# Designing a minibinder for a rose TIR domain

The target was a putative TIR domain-containing protein from Rosa.

Target sequence: MVSALSSSPSFPHSWRYDVFVSFRGEDTRYNFVDHLFSAVHHKGINTFIDSNDIKRGQELSSTLVAAIEESRICIILFSENYASSKWCLDELVKILECKHSKQQTVWPIFYKVDPSDVRNQRGAYGQALAYHEYRFHDNMPKVLCWRAALTEAANLAGWSFLDG

Starting binder sequence: MEEEEEEEDEPINEEEAKEILEELKKYAGKDVEKLVKLLEEFFKVSDEDKFKALLVAFYIYLQLLIASKKISPEDYRKIKRVLNYLERRL

Folding the sequences together gives this model.
Amino acid sequence: MVSALSSSPSFPHSWRYDVFVSFRGEDTRYNFVDHLFSAVHHKGINTFIDSNDIKRGQELSSTLVAAIEESRICIILFSENYASSKWCLDELVKILECKHSKQQTVWPIFYKVDPSDVRNQRGAYGQALAYHEYRFHDNMPKVLCWRAALTEAANLAGWSFLDG
Amino acid sequence: MEEEEEEEDEPINEEEAKEILEELKKYAGKDVEKLVKLLEEFFKVSDEDKFKALLVAFYIYLQLLIASKKISPEDYRKIKRVLNYLERRL
């Protein structure tokens, strides 16, 4: 017997973006966003690109949250200074929340960083998280949440541009 | 705004694209090796959503190599020919 009743939300989902890109603009040249957007938008790929270079406010904006929630695939570019930005880390946490709650695909890309350093918070990632522990010593649950998010993301199937 | 120095290479077919890909695998500079591996994955991907994501990932890495001046003009031209072939799926 097949139940006709489903508690799940509607199928199919309505996606505003094909791809959401989370990255640290500091680790790229200033025209990176313009070139990436031009290359992919011309091809009909609707992409939301968040450089995480603007540090205004303490929370993710409603526009940013909606963009993450309404993207089919989220790409995270892990680079040397990604974890030094609390906004990148907050964004990563939201992306993983959406992965769990909305079944979005999340694709990590490792640029000039060893995935094991992201997974275990070593090297530049270790230094960044140590500094966050100092800065946010009165909110250690948040820092532990960031560490867990980095470990989870680094264990996802993805792309490494340093293996070789 | 991208410069209008677009090269007008003739369109290539799948067999020609694979031949160029094999040349890249053998002779391309080390800094582009992973980009060449990404090109190989395009030939294996049939899912349109995965193809779009792979293309975004490809352009991310390509822009990073261009900015660091780690891609030779010859390698870039060959990569673009294969990429242009693959993008006809869109």

All structures and binding changes described here were predicted by a computational model, and none was observed in an experiment.

## The edges of the interface

The first mutant changed the binder's glutamate 41 to glutamine and leucine 90 to methionine, and it was inferior by the score. Glu41, in helix 2, had rested against the target's Trp159, which glutamine only grazed. At the binder's C-terminus, Leu90 had leaned on the target's Lys43, while methionine found no lasting partner. Either loss could have mattered, and neither substitution was kept.

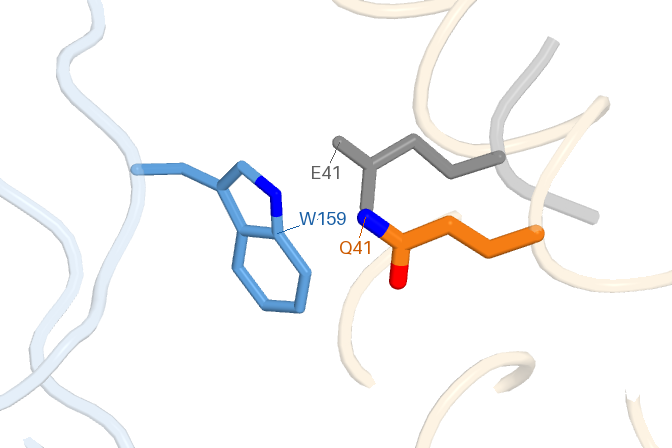
Glutamate 41 to glutamine beside the target's Trp159, with the old side chain in gray, the new one in orange and target residues in blue. Dashes in these pictures mark polar contacts in a single prediction; the text goes by what most predictions agree on, which may be fewer bonds.

Changing leucine 38 to isoleucine and lysine 70 to isoleucine left the score about level. Position 38, in helix 2, traded the target's Phe161 for Trp159. Loop residue 70, previously without a steady contact, took up Phe161 instead. Hydrophobic contacts seemed to have been redistributed with little net benefit, and the parent sequence stayed the same.

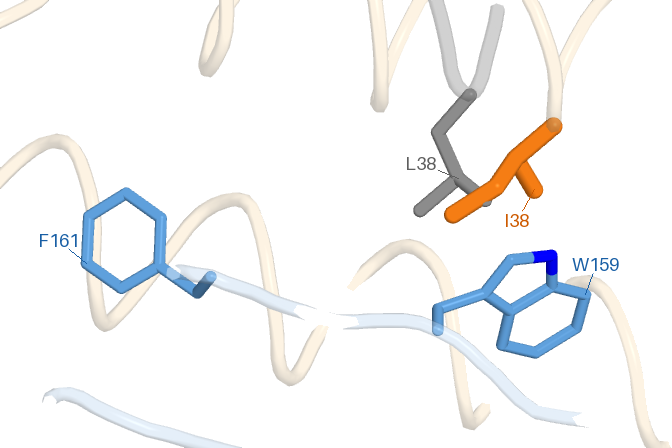
Leucine 38 to isoleucine, with the target's Trp159 and Phe161.

## Helix 3 near Trp107, and helix 4 near Lys43

Alanine 53 to isoleucine, in helix 3, gave an inferior score. Both side chains touched the target's Ile73 and Trp107, so the added bulk reached no new partner. A beta-branched residue may have crowded a spot where the helix lay close to the target's strands.

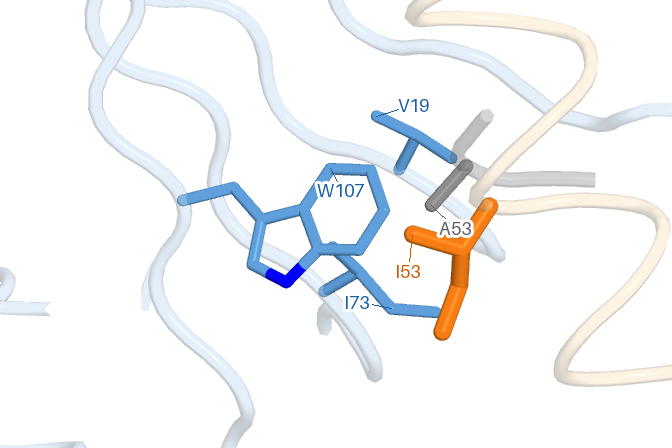
Alanine 53 to isoleucine, with the target's Val19, Ile73 and Trp107.

The next mutant paired alanine 53 to isoleucine with glutamate 87 to aspartate, and it too was inferior to the parent sequence. Ile53 again met the target's Ile73 and Trp107, while the shorter acid in helix 4 preserved the salt bridge to the target's Lys43. Since Ile53 had been unfavorable alone, this said little against aspartate.

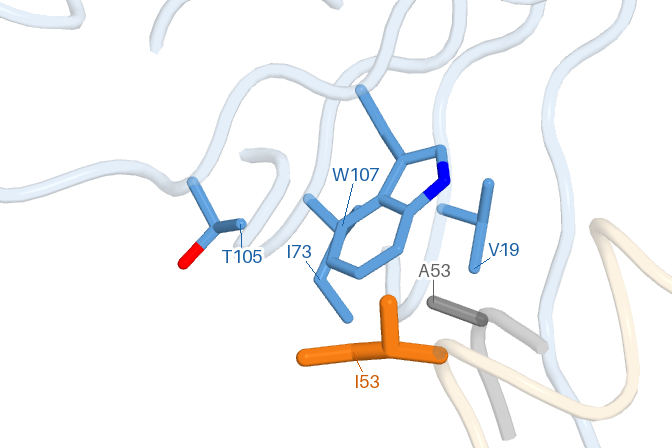
Alanine 53 to isoleucine, with the target's Val19, Ile73, Thr105 and Trp107.

By the score, glutamate 87 to tyrosine was inferior. The ring still lay against the target's Lys43, but an uncharged side chain could not form the salt bridge, which was the likely cost. The binder's Lys34 also lost a hydrogen bond to the backbone of the target's Asp163. That bond had vanished in every mutant so far, including the level one, so it was a poor explanation.

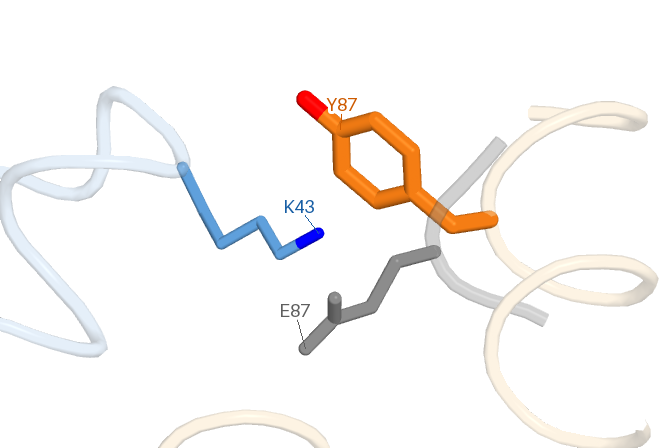
Glutamate 87 to tyrosine, beside the target's Lys43.

Alanine 53 to glycine together with alanine 57 to isoleucine proved superior by the score. Gly53 only brushed the target. One helical turn along, Ala57 had scarcely reached the target's Ile75 and Ile109, whereas isoleucine packed against both and against Trp107 and Trp159. Filling that hydrophobic space plausibly helped, and glycine may have let the helix settle closer, but their contributions were not separated. This mutant became the parent sequence.

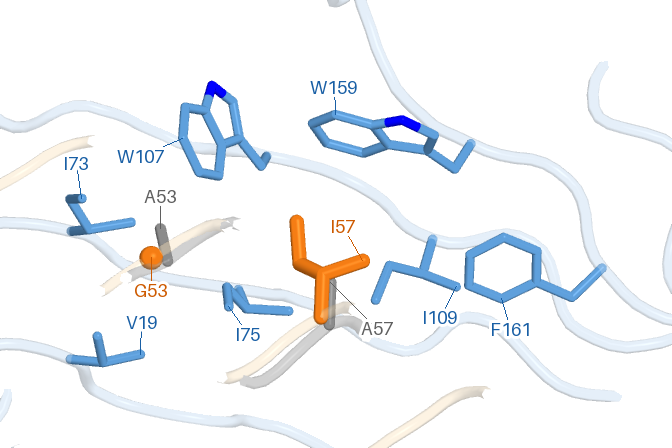
Alanine 57 to isoleucine and alanine 53 to glycine, with target residues including Ile73, Ile75, Trp107, Ile109 and Trp159.

Glycine 53 to valine was far inferior to the new parent sequence. The binder shifted, carrying position 53 away from the strands and over to the target's Phe32 and His35. The salt bridge from the binder's Lys52 to the target's Asp18 broke, and the binder's Val56 left the target's Ile75. Together with the isoleucine mutants, this suggested that position 53 had little room for a branched side chain.

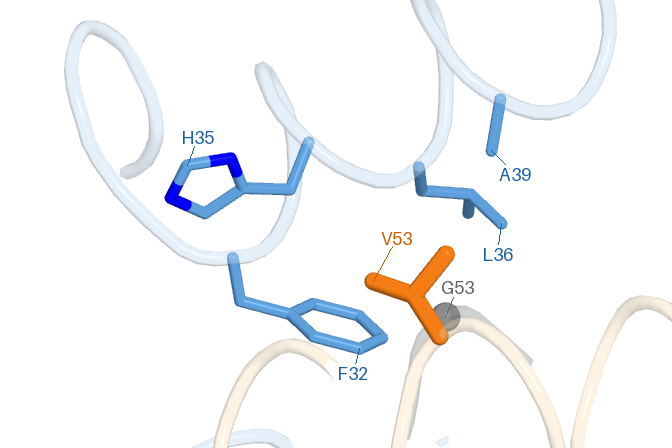
Glycine 53 to valine, with the earlier binder laid onto the new pose near the target's Phe32, His35, Leu36 and Ala39.

## The middle of helix 3

A far inferior score followed leucine 55 to methionine combined with isoleucine 60 to leucine. Met55 kept the contact with the target's Ile45. Ile60 had reached the target's Val21, Phe32, Leu36, Leu77 and Ile109, and leucine let go of Val21 and Ile109. The binder's Gln63 also lost its hydrogen bond to the target's His35. The contacts pointed to a poorer shape fit at position 60, although methionine could not be excluded as a cause.

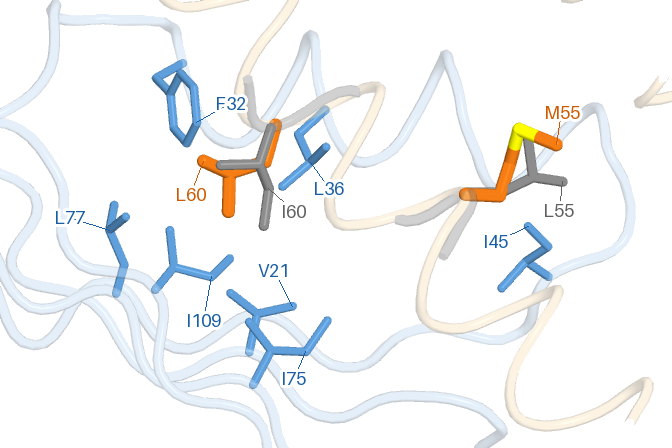
Isoleucine 60 to leucine and leucine 55 to methionine, with target residues including Val21, Phe32, Leu36, Ile45 and Ile109.

The mutant carrying leucine 54 to lysine and glutamine 63 to isoleucine came out inferior. Leu54 had touched both Trp107 and Trp159 of the target, while lysine kept only Trp107 and brought a charge to an aromatic patch. Ile63 stayed against the target's Phe32 and His35 and added Leu36, but it could not hydrogen-bond to the histidine. Either change might have outweighed the extra packing.

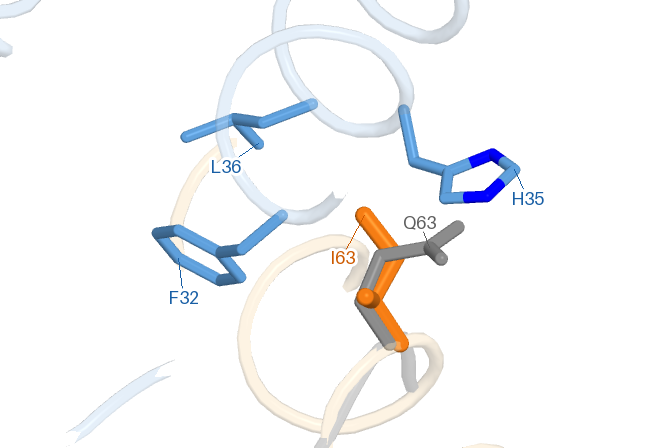
Glutamine 63 to isoleucine, with the target's Phe32, His35 and Leu36.

With valine 56 to alanine and glutamine 63 to leucine, the score was far inferior. Val56 had nestled among the target's Val19, Val40, Ile45 and Ile75, and alanine reached only Val19, probably leaving a cavity. Leu63, like isoleucine before it, gained the target's Leu36 and gave up the hydrogen bond to His35. The blame could not be divided between the two substitutions.

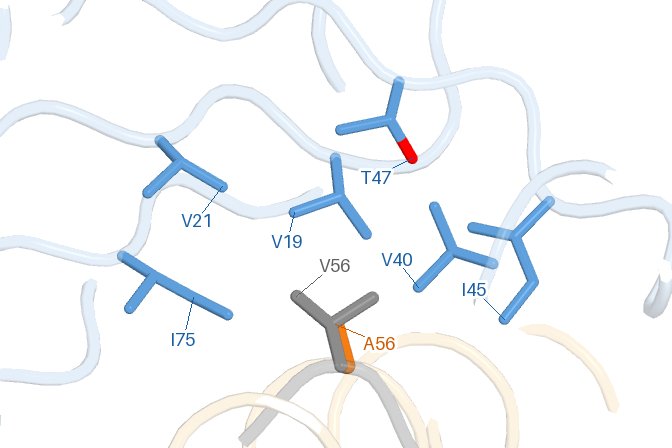
Valine 56 to alanine, with target residues including Val19, Val40, Ile45 and Ile75.

Leucine 55 to alanine, made alone, was inferior by the score. The smaller side chain no longer reached the target's Ile45, the binder changed position, and its Gln63 lost the hydrogen bond to the target's His35. Leu55 had only one partner, but it appeared to help hold the helix in place.

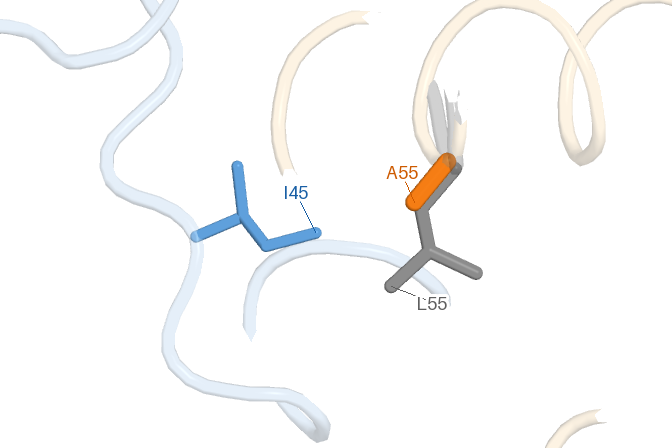
Leucine 55 to alanine, beside the target's Ile45.

## Helix 2 and the length of helix 3

Leucine 38 to alanine plus lysine 52 to leucine yielded a far inferior mutant. In the parent sequence, Leu38 had covered the target's Trp159, and Lys52 had lain along the target's Ile45 while pairing with Asp18. The substitutions removed hydrophobic bulk at one site and a complementary charge at the other. The model could not place this binder reliably, so its new contacts were unknown.

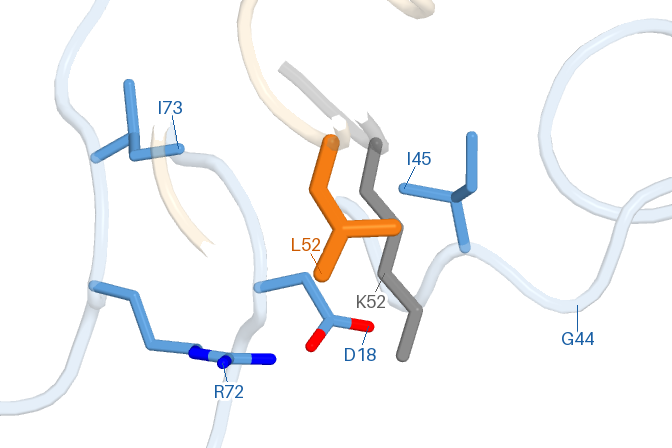
Lysine 52 to leucine, with target residues including Asp18, Ile45 and Arg72.

Lysine 34 to tyrosine with alanine 67 to isoleucine also scored as far inferior. Lys34 had by then been donating a hydrogen bond to the backbone of the target's Ser160, and Ala67, late in helix 3, had sat against the target's Arg29. No trustworthy binding arrangement emerged. Loss of the lysine's amino group or awkward branching at position 67 were possible causes, but there were no contacts to decide between them.

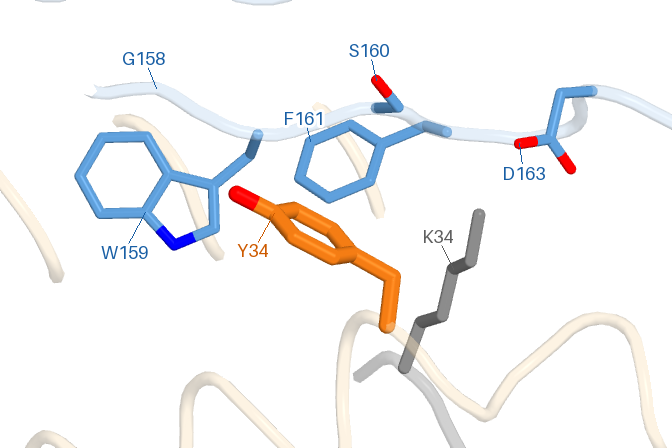
Lysine 34 to tyrosine, laid onto the earlier design's pose near the target's Trp159, Ser160, Phe161 and Asp163.

On its own, isoleucine 60 to glutamine made the score far inferior. Glutamine retained the target's Phe32 and Leu36 but lost the strand residues Val21, Leu77 and Ile109. Burying an amide among nonpolar side chains is generally costly. Leucine had also missed Val21 and Ile109, so this pocket seemed to select for shape as well as hydrophobicity.

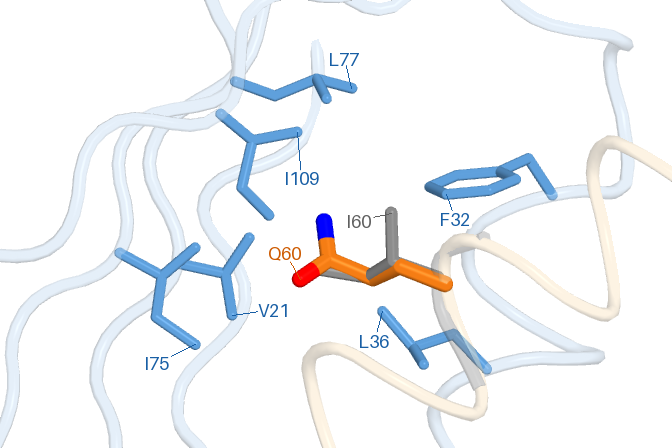
Isoleucine 60 to glutamine, with the target's Val21, Phe32, Leu36, Ile75, Leu77 and Ile109.

Tyrosine 61 to leucine was superior by the score. Tyrosine had touched the target's Phe161, and leucine kept that contact while adding Ile109. The smaller aliphatic side chain probably fitted better between them. The target's Leu162 also gained a backbone hydrogen bond from the binder's Asp31 and a contact with the binder's Lys70, although the binder's Ile60 slipped off the target's Leu77. This mutant became the parent sequence.

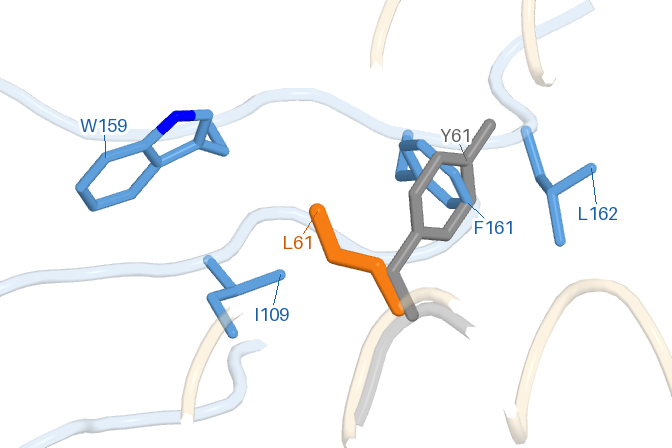
Tyrosine 61 to leucine, with the target's Ile109, Trp159, Phe161 and Leu162.

Substituting leucine 54 to methionine and leucine 55 to glycine produced a far inferior score. The two leucines had held the target's Trp107, Trp159 and Ile45, and without them the model found no dependable placement. Glycine removed the side chain that reached Ile45 and, so close to Gly53, may have loosened the helix. That fitted the earlier alanine result at position 55, though the effect of Met54 remained unknown.

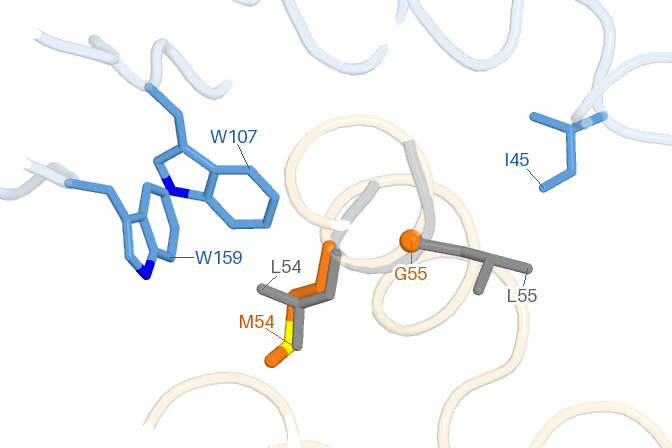
Leucine 54 to methionine and leucine 55 to glycine, laid onto the earlier design's pose with the target's Ile45, Trp107 and Trp159.

Alanine 67 to glutamine was roughly equal to the parent sequence by the score. Glutamine stayed against the target's Arg29 and added a hydrogen bond to its backbone, while the binder's Asp31 lost its bond to the target's Leu162. The gain and loss may have cancelled, and the substitution was not carried forward.

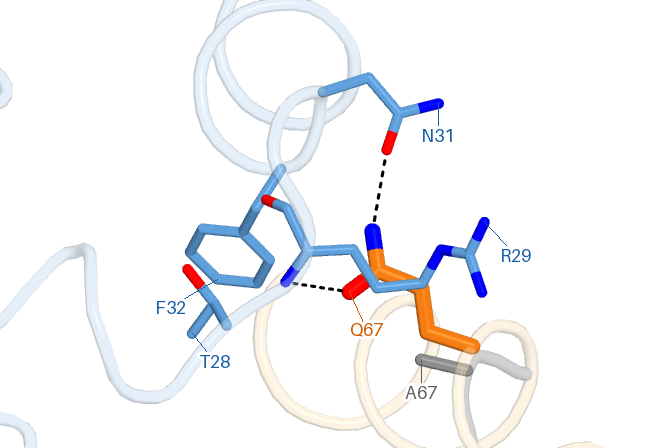
Alanine 67 to glutamine, with the target's Thr28, Arg29, Asn31 and Phe32.

## The whole interface

The best design carried alanine 53 to glycine, alanine 57 to isoleucine and tyrosine 61 to leucine. It was far superior to the starting design by the score, and its interface was predicted with confidence.

Final binder sequence: MEEEEEEEDEPINEEEAKEILEELKKYAGKDVEKLVKLLEEFFKVSDEDKFKGLLVIFYILLQLLIASKKISPEDYRKIKRVLNYLERRL

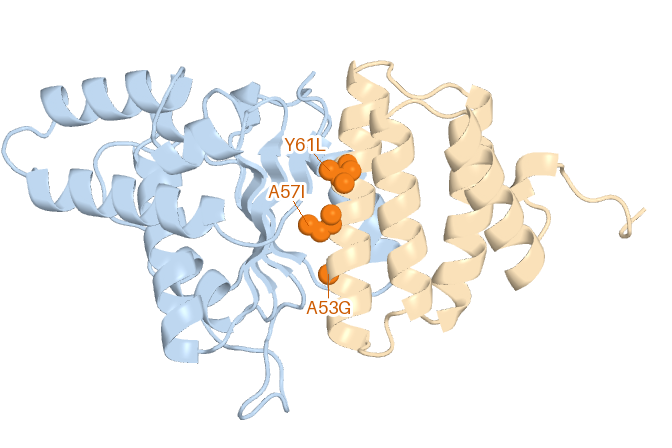
The final complex, with the target in pale blue, the binder in pale orange and the side chains that differ from the start as orange spheres.

The predictions favored a binder that laid helix 3 closely along the target's hydrophobic surface. Val56, Ile57, Ile60 and Leu61 formed the center, covering the target's Val19, Val21, Phe32, Leu36, Val40, Ile75, Ile109 and Phe161 with compact aliphatic side chains. Leucines at 38 and 54 covered the target's Trp159, and Leu55 braced against its Ile45. Position 53 did best when tiny, with glycine tested only alongside Ile57.

Around that center, the favored designs kept an acid at 87 for the target's Lys43, Lys52 for its Asp18 and Gln63 for its His35, though the last two were changed only in double mutants. Asp49 paired with the target's Arg72 but was never varied. Position 67 tolerated alanine or glutamine. The predictions argued against branched bulk at 53, a polar residue at 60, a small residue at 55 and loss of the charge at 87, and less certainly against trimming Val56 or reshaping Ile60 to leucine.